The binder covers a mostly helical surface on the small subunit of 3-isopropylmalate/(R)-2-methylmalate dehydratase from Bacillota, where hydrophobic side chains lie among several arginines. It is an 85-residue minibinder that meets this surface with its first and third helices. Structures and outcomes here are all computed rather than measured, so any effect on binding may be mistaken.

Target sequence: MEFKGKVYKYGKNVDTDVIIPARCLTTKVESELAKHCMEDIDSEFASTVEDGDIIMGDTNFGCGSSREQAVIAIRGSKVRLVAAKSFARIFYRNCVNNGICPLEIGDDLYDRINHKDVVSFNITTGKCRNHTTGEDLAFEPMTGRVLELLQDGGIIESVRKEMAEKA

Starting binder: SEGETEEEQVERLKKLLKKFDEAADESKSLKEFLRKMKEIGKKEAKGDEILILLLKKYLRFEGEKMGVDTEEYMKAVDEIVDSLV

Predicted complex (target, then binder):
């Protein structure tokens, strides 16, 4: 399972209010939320993000209040992978439930990828290529139930897929 | 099932998923979490195959993430699921 796109690189403690401001929570419409994704720390994100682009963070990505709209805004931006050194527990679960890959990365990988670098991640092999620098990097591959749910497109889609196969 | 649109089915699943998330967030121990999940299952999912499947997948995902996905945990999951059929 491979992801490839431009990396939008951020720092520590990117909280849910940073991901989607409270003033934007009047809607659950993906396309409307996406227009405001990250806008308080990166005014260029919403206007420059392309399908398959990647959000990257340092530690504690998705901290703060529990906001499903944060993950919906990310999905509406057509981002499918968020790579971070660590995630807040509730945000991680919201990602997997909504089919967004929350990839844990190490210090070395974080340090060797710059903002707007074009990068590919293969989450089943643990291989990362920085296409901008030509470097080959590694991370811990995803396995088990989390990988299965992500391959199905989230827990709801996984359930619906299995029920359809029984029919 | 019959007469239920795809959108209605997804909404039922989302409503139940929110209740599971609340139980996970409120619970201070594995024992408390499993007790709450069993109670939610009896009230909301009993006799409903798609909702029982959601509960089963949720419990297995949470067990793996918490690092408690042992034979004992899996047996407890199976017992909860069997009680709802």
């Amino acid at each position: 399972m491979e992801f490839k796109g431009k990396v939008y690189k951020y720092g520590k403690n990117v909280d849910t209010d940073v991901i989607i401001p409270a003033r934007c929570l009047t809607t659950k419409v993906e396309s409307e939320l996406a227009k405001h994704c990250m806008e308080d720390i990166d005014s260029e994100f919403a206007s420059t993000v392309e399908d398959g682009d990647i959000i990257m963070g340092d530690t504690n990505f998705g901290c703060g209040s529990s906001r499903e709209q944060a993950v919906i805004a990310i999905r509406g931006s057509k981002v499918r992978l968020v790579a971070a050194k660590s995630f807040a527990r509730i945000f991680y679960r919201n990602c997997v439930n909504n089919g967004i890959c929350p990839l844990e990365i190490g210090d070395d990988l974080y340090d060797r990828i710059n903002h707007k670098d074009v990068v590919s991640f293969n989450i089943t092999t643990g291989k990362c290529r920085n296409h901008t620098t030509g470097e080959d990097l590694a991370f811990e591959p995803m396995t088990g139930r989390v990988l299965e749910l992500l391959q199905d497109g989230g827990i709801i889609e996984s359930v619906r897929k299995e029920m359809a196969e029984k029919a | 099932s019959e007469g239920e649109t795809e959108e209605e089915q997804v909404e039922r699943l989302k409503k139940l998923l929110k209740k599971f998330d609340e139980a996970a967030d409120e619970s201070k121990s594995l024992k408390e979490f499993l007790r709450k999940m069993k109670e939610i299952g009896k009230k909301e999912a009993k006799g409903d195959e798609i909702l029982i499947l959601l509960l089963k997948k949720y419990l297995r995902f949470e067990g793996e993430k918490m690092g408690v996905d042992t034979e004992e945990y899996m047996k407890a999951v199976d017992e909860i699921v069997d009680s709802l059929v």

Changes always refer to the binder. Each mutant is made from, and compared with, the working design, initially the starting sequence.

With D25M+L54G+E62N+E64D, predicted binding is much weaker. Met25 cannot keep Asp25's salt bridge to the target's Arg93, and Gly54 nearly loses hold of target Ile155 and Val159. Asp64, shorter than glutamate, gives up the hydrogen bonds to the target backbone at Arg145 and Val146. These losses probably outweigh Asn62's new hydrogen bond to Arg93.

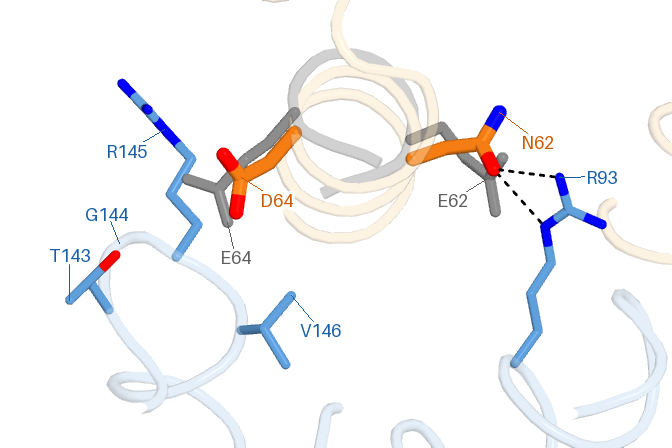
E64D and E62N near target Arg93, Arg145 and Val146, with old side chains gray, new ones orange and target residues blue. Each close-up shows one of several predicted models, with close polar atoms joined by dashes; a bond that most other predictions lack is treated as absent in the text.

A24S+I50A is a better predicted binder and becomes the working design. In the first helix, Ser24 gains a hydrogen bond to target Arg89. In the third, Ala50 still touches target Met163 but leaves Val159, which the binder's Leu13 now reaches. Either the added bond or the repacking could be responsible.

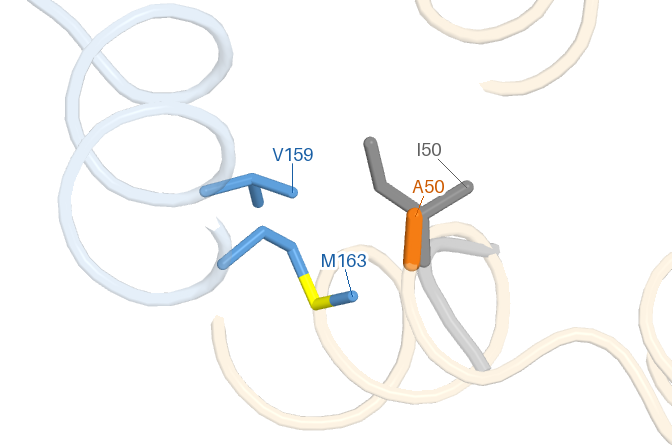
I50A beside target Val159 and Met163.

L13M+D21T+F61I+K65R weakens predicted binding. Met13 adds contact with target Arg160, but Thr21 loses the salt bridge to Arg93, and Ile61 trades the target's Arg93 and Val96 for Arg145. Arg65 also brings positive charge close to Arg93, so repulsion may contribute.

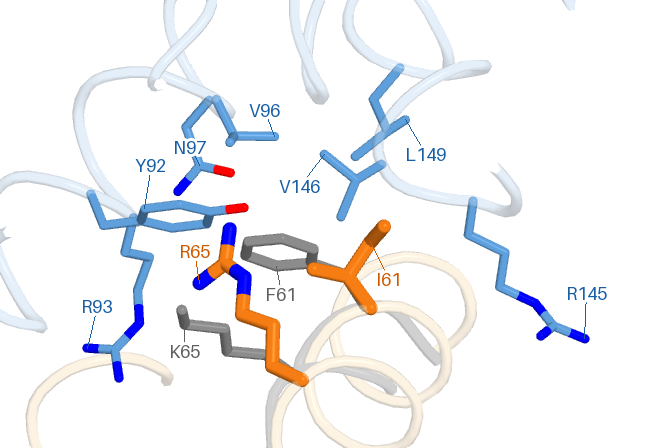
F61I and K65R among target Tyr92, Arg93, Val96 and Arg145.

Predicted binding is stronger with E62M+K65T, which is carried forward. Met62 lies against target Arg93, replacing a salt bridge that Glu62 had formed with Arg89, and Ser24 loses its bond to Arg89 too. Thr65 only grazes target Tyr92, where lysine had rested. The contacts do not readily explain the gain, though removing a lysine near these arginines may help.

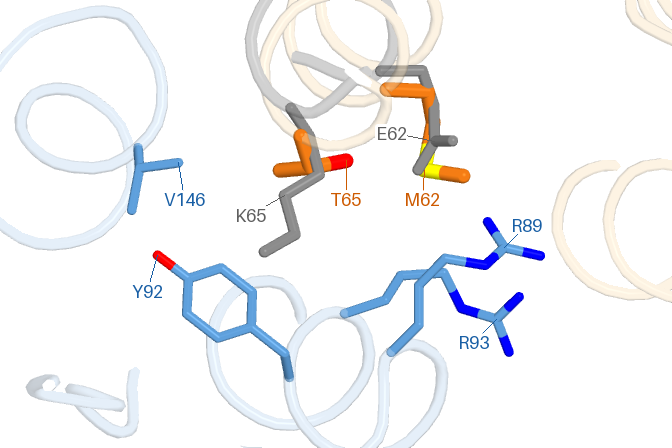
K65T and E62M near target Arg89, Tyr92 and Arg93.

K14I+L54I makes a poorer predicted binder. Ile14 still meets target Ile156, and Ile54 still meets Ile155 and Val159. With the partners unchanged, the contacts leave this result unexplained.

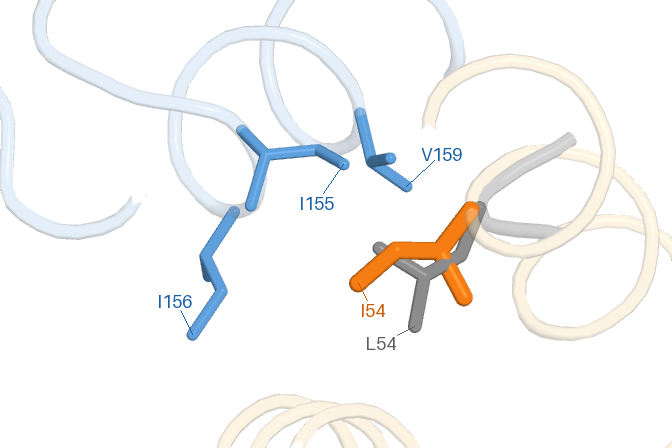
L54I facing target Ile155, Ile156 and Val159.

For A50T+L54V, predicted binding is weaker. Thr50 keeps target Met163, but the shorter Val54 reaches Val159 without Ile155. The binder's Leu13 and Leu17 also lose contact with Val159 and Asn97, respectively, suggesting a looser fit across both helices.

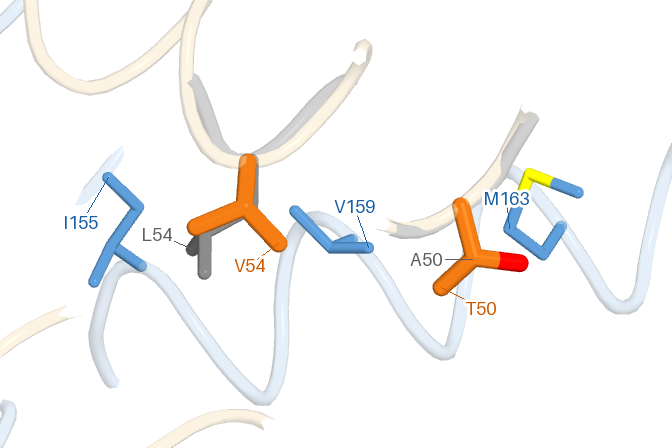
L54V and A50T with target Ile155, Val159 and Met163.

D21N+T65M strengthens predicted binding, and the working design takes both changes. Asn21 hydrogen-bonds to target Arg93, replacing aspartate's salt bridge there and its hydrogen bond to Asn97. Met65 reaches much further than threonine, settling against target Arg89, Tyr92 and Arg93. A long, uncharged side chain plausibly suits the aromatic ring and the arginines' hydrocarbon stems, although neither change is tested alone.

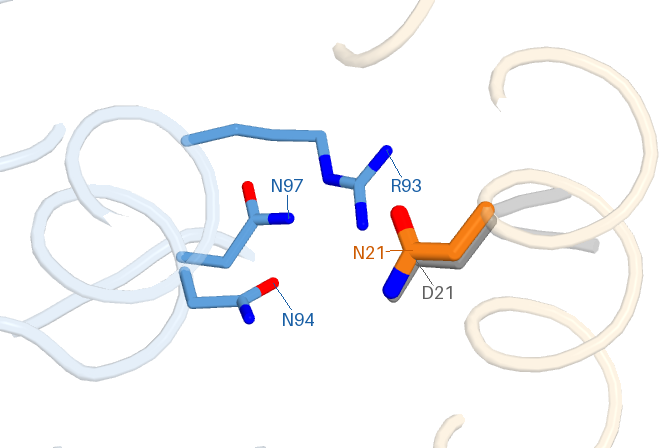
D21N near target Arg93, Asn94 and Asn97.

The mutant E32D+R60E+F61L+D69L is a better predicted binder and is adopted. Arg60 had placed a positive charge beside target Arg145, whereas Glu60 forms a salt bridge with it. Leu69, in a loop, adds contact with the same arginine. Leu61 retains target Val96 and Leu149 while releasing Arg93 and Val146, and position 32 has no lasting target contact either way. Turning repulsion into attraction is an appealing explanation, but the changes share the credit.

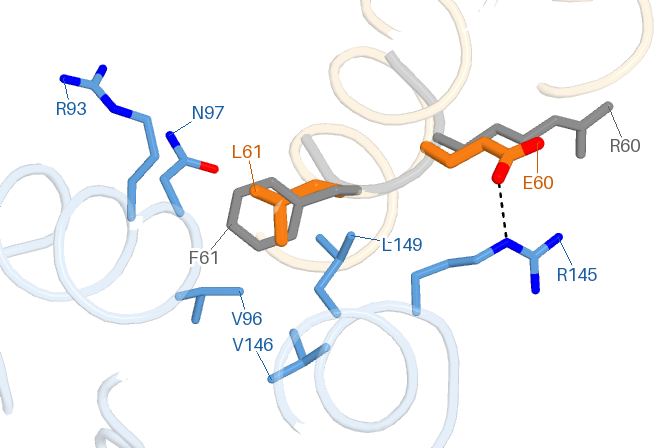
F61L and R60E among target Val96, Arg145 and Leu149.

V10E+D25N leaves predicted binding about the same, so the working design stays. Glu10 swaps valine's nonpolar contact with target Arg160 for a salt bridge. Asn25 gives up Ile90 and the salt bridge to Arg93, but hydrogen-bonds to that arginine, as Ser24 now does. Gains and losses may simply balance.

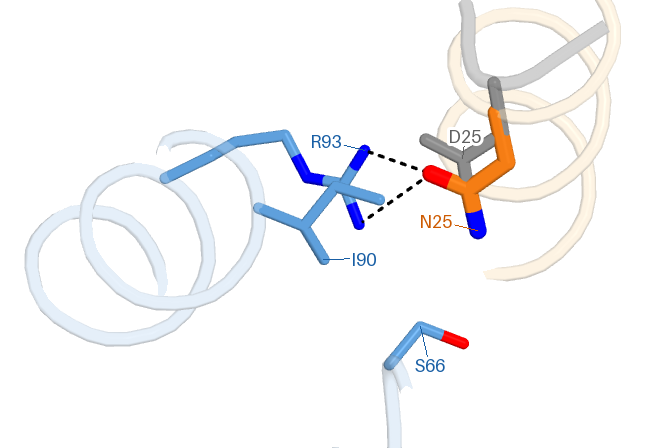
D25N beside target Ile90 and Arg93.

With L13V+E60K+L61S+E64K, the design is a far poorer predicted binder. Lys60 puts like charge back beside target Arg145, and Lys64 loses the backbone hydrogen bonds at Arg145 and Val146. Small, polar Ser61 leaves Val96 and scarcely reaches Leu149, while Val13 loses Val159. Both the polar and the hydrophobic contacts around this target loop suffer, which likely explains the size of the drop.

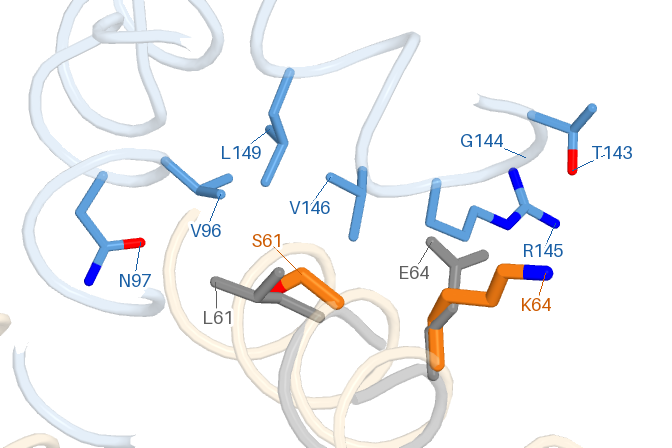
E64K and L61S near target Val96, Arg145, Val146 and Leu149.

Predicted binding is much weaker for L54F+E64W. Phe54 keeps leucine's partners, target Ile155 and Val159, though its bulk may disturb the neighbouring first helix, whose contacts shift. Trp64 rests on target Val146 without the backbone hydrogen bonds. Tryptophan has no side-chain oxygen to accept them, a likely cause of the loss.

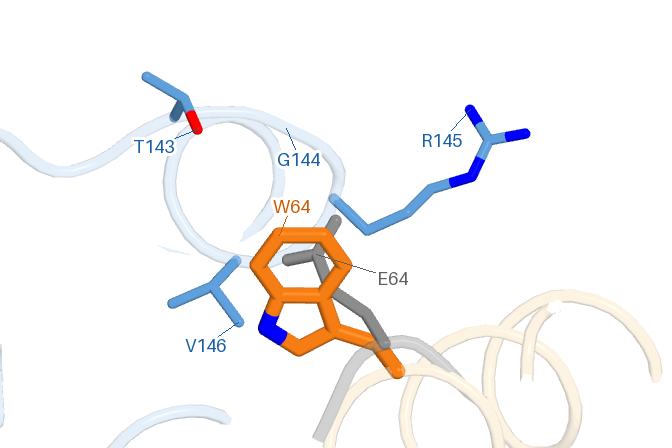
E64W at the target's Thr143, Gly144, Arg145 and Val146.

N21T+Y58F+E60S+M62R greatly weakens predicted binding. Thr21 loses the hydrogen bond to target Arg93 and almost all contact with it, while Arg62 sets a positive charge nearby. Ser60 cannot keep the salt bridge to Arg145. Phe58 preserves tyrosine's contacts with Arg93 and Ile155, so suspicion falls mainly on the other changes.

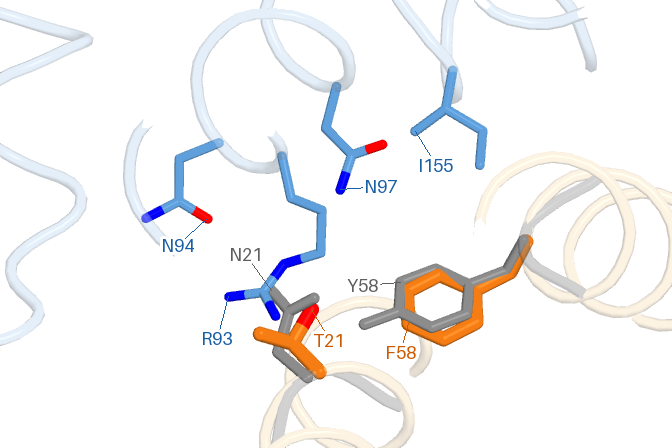
Y58F and N21T around target Arg93, Asn97 and Ile155.

E49P+L54I makes little difference to predicted binding and is not kept. Pro49 stays against target Met163 but loses the salt bridge to Lys166, and Ile54 retains Ile155 and Val159. Isoleucine can evidently be accommodated here, hinting that K14I caused the earlier K14I+L54I setback, although the backgrounds differ.

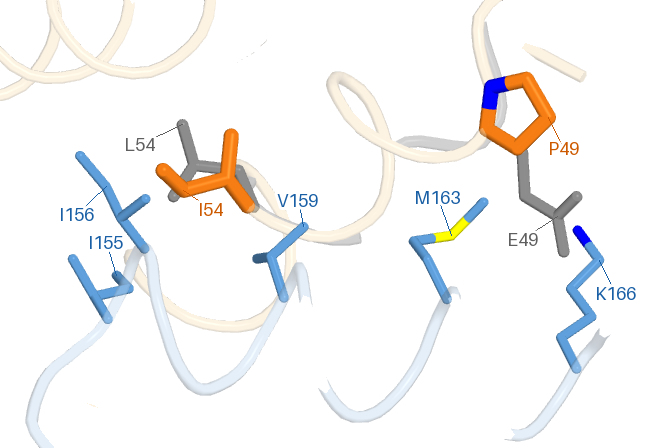
L54I and E49P along target Ile155, Val159, Met163 and Lys166.

Predicted binding is essentially unchanged by D25E+E49L, and the working design stands. Glu25 reproduces aspartate's contact with target Ile90 and its salt bridge to Arg93. Leu49 touches Met163 without pairing with Lys166, again suggesting that this salt bridge contributes little.

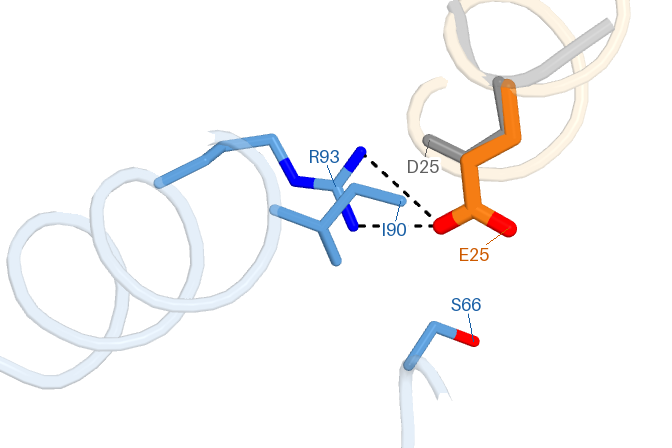
D25E next to target Ile90 and Arg93.

D25N+E64Q is about as good a predicted binder as the working design, which is retained. Asn25 again hydrogen-bonds to target Arg93. Gln64 keeps the backbone hydrogen bonds at Arg145 and Val146 and adds one at Thr143. Glutamine shares glutamate's length and can also accept hydrogen bonds, so reach and bonding seem to matter more than charge. Aspartate, lysine and tryptophan each lost these bonds in mutants with much weaker predicted binding.

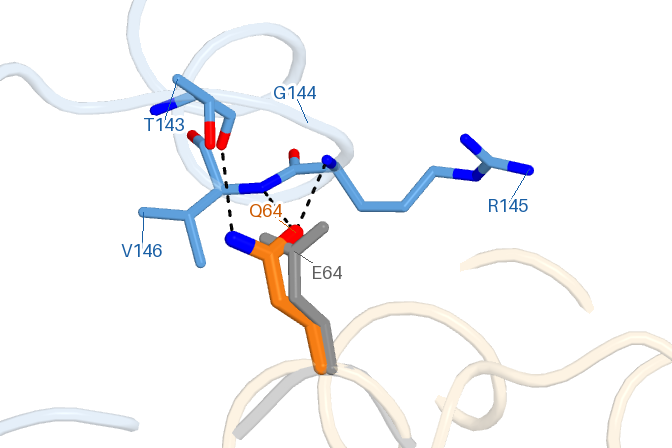
E64Q alongside target Thr143, Gly144, Arg145 and Val146.

With E6R+L53W, predicted binding holds roughly level, and neither change is adopted. Arg6 loses glutamate's salt bridge to target Arg160 and sits near that like charge, but pairs with Glu157 instead, perhaps compensating. Trp53 keeps the target's Val159 and Glu162 while leaving Met163.

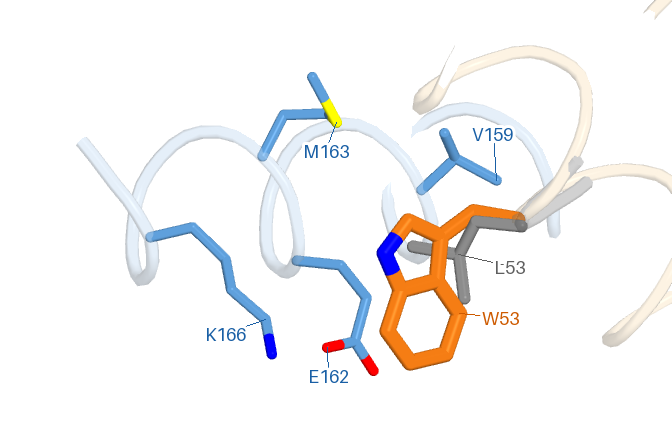
L53W near target Val159, Glu162 and Met163.

L13A+E49N has no clear effect on predicted binding and is set aside. Ala13 keeps target Ile156 but loses Val159, while Asn49 loses the Lys166 salt bridge and only brushes Met163. This tolerance suggests that shortening Leu13 was not the main problem in the mutant containing L13V.

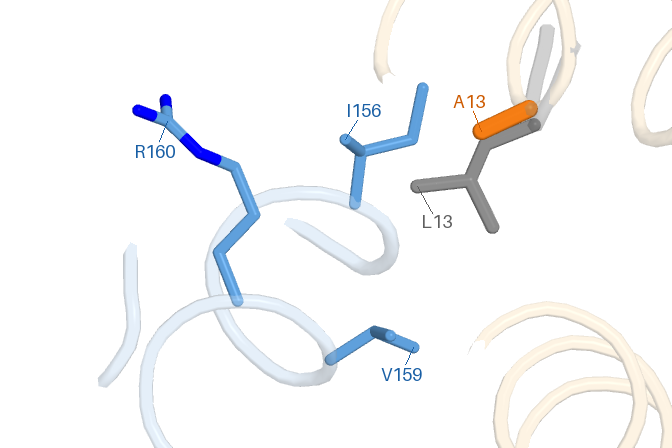
L13A facing target Ile156, Val159 and Arg160.

The best design overall carries D21N+A24S+E32D+I50A+R60E+F61L+E62M+K65M+D69L. It is a far better predicted binder than the start, and its interface is modelled with confidence.

Final binder: SEGETEEEQVERLKKLLKKFNEASDESKSLKDFLRKMKEIGKKEAKGDEALILLLKKYLELMGEMMGVLTEEYMKAVDEIVDSLV

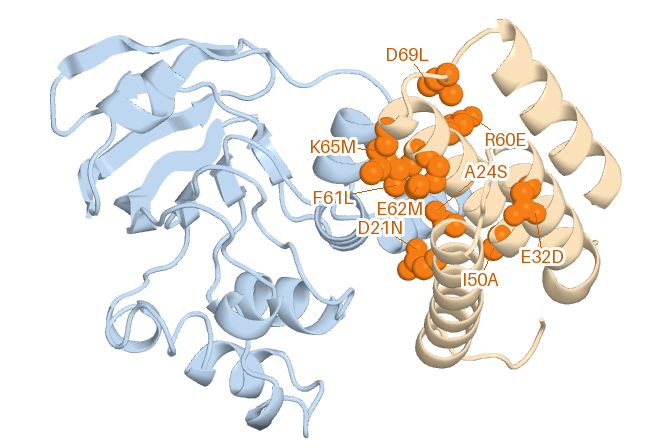
The final complex, with the target pale blue, the binder pale orange and side chains that differ from the start as orange spheres.

The predictions favor a binder that combines hydrophobic coverage with well-placed polar partners for the target's backbone and arginines, though the grouped changes make each position's role an inference. At the target's Arg145 and Val146, they favor glutamate or glutamine at binder position 64 to bond with the backbone, and glutamate at 60 to pair with the arginine. Around target Tyr92 and Arg93, they favor asparagine at 21, an acid or asparagine at 25, and methionine at 62 and 65.

For hydrophobic coverage, they favor leucine at 61 against target Val96 and Leu149, and leucine or possibly isoleucine at 54 against Ile155 and Val159, with a small alanine nearby at 50. Binder Leu17 and Lys57 also contact Ile155 but are never varied. Positions 6, 10, 13, 49 and 53 appear more forgiving. The things to avoid are positive charge facing Arg93 or Arg145, threonine at 21, a much smaller or bulkier residue at 54, a small polar one at 61, and any side chain at 64 that gives up the backbone hydrogen bonds.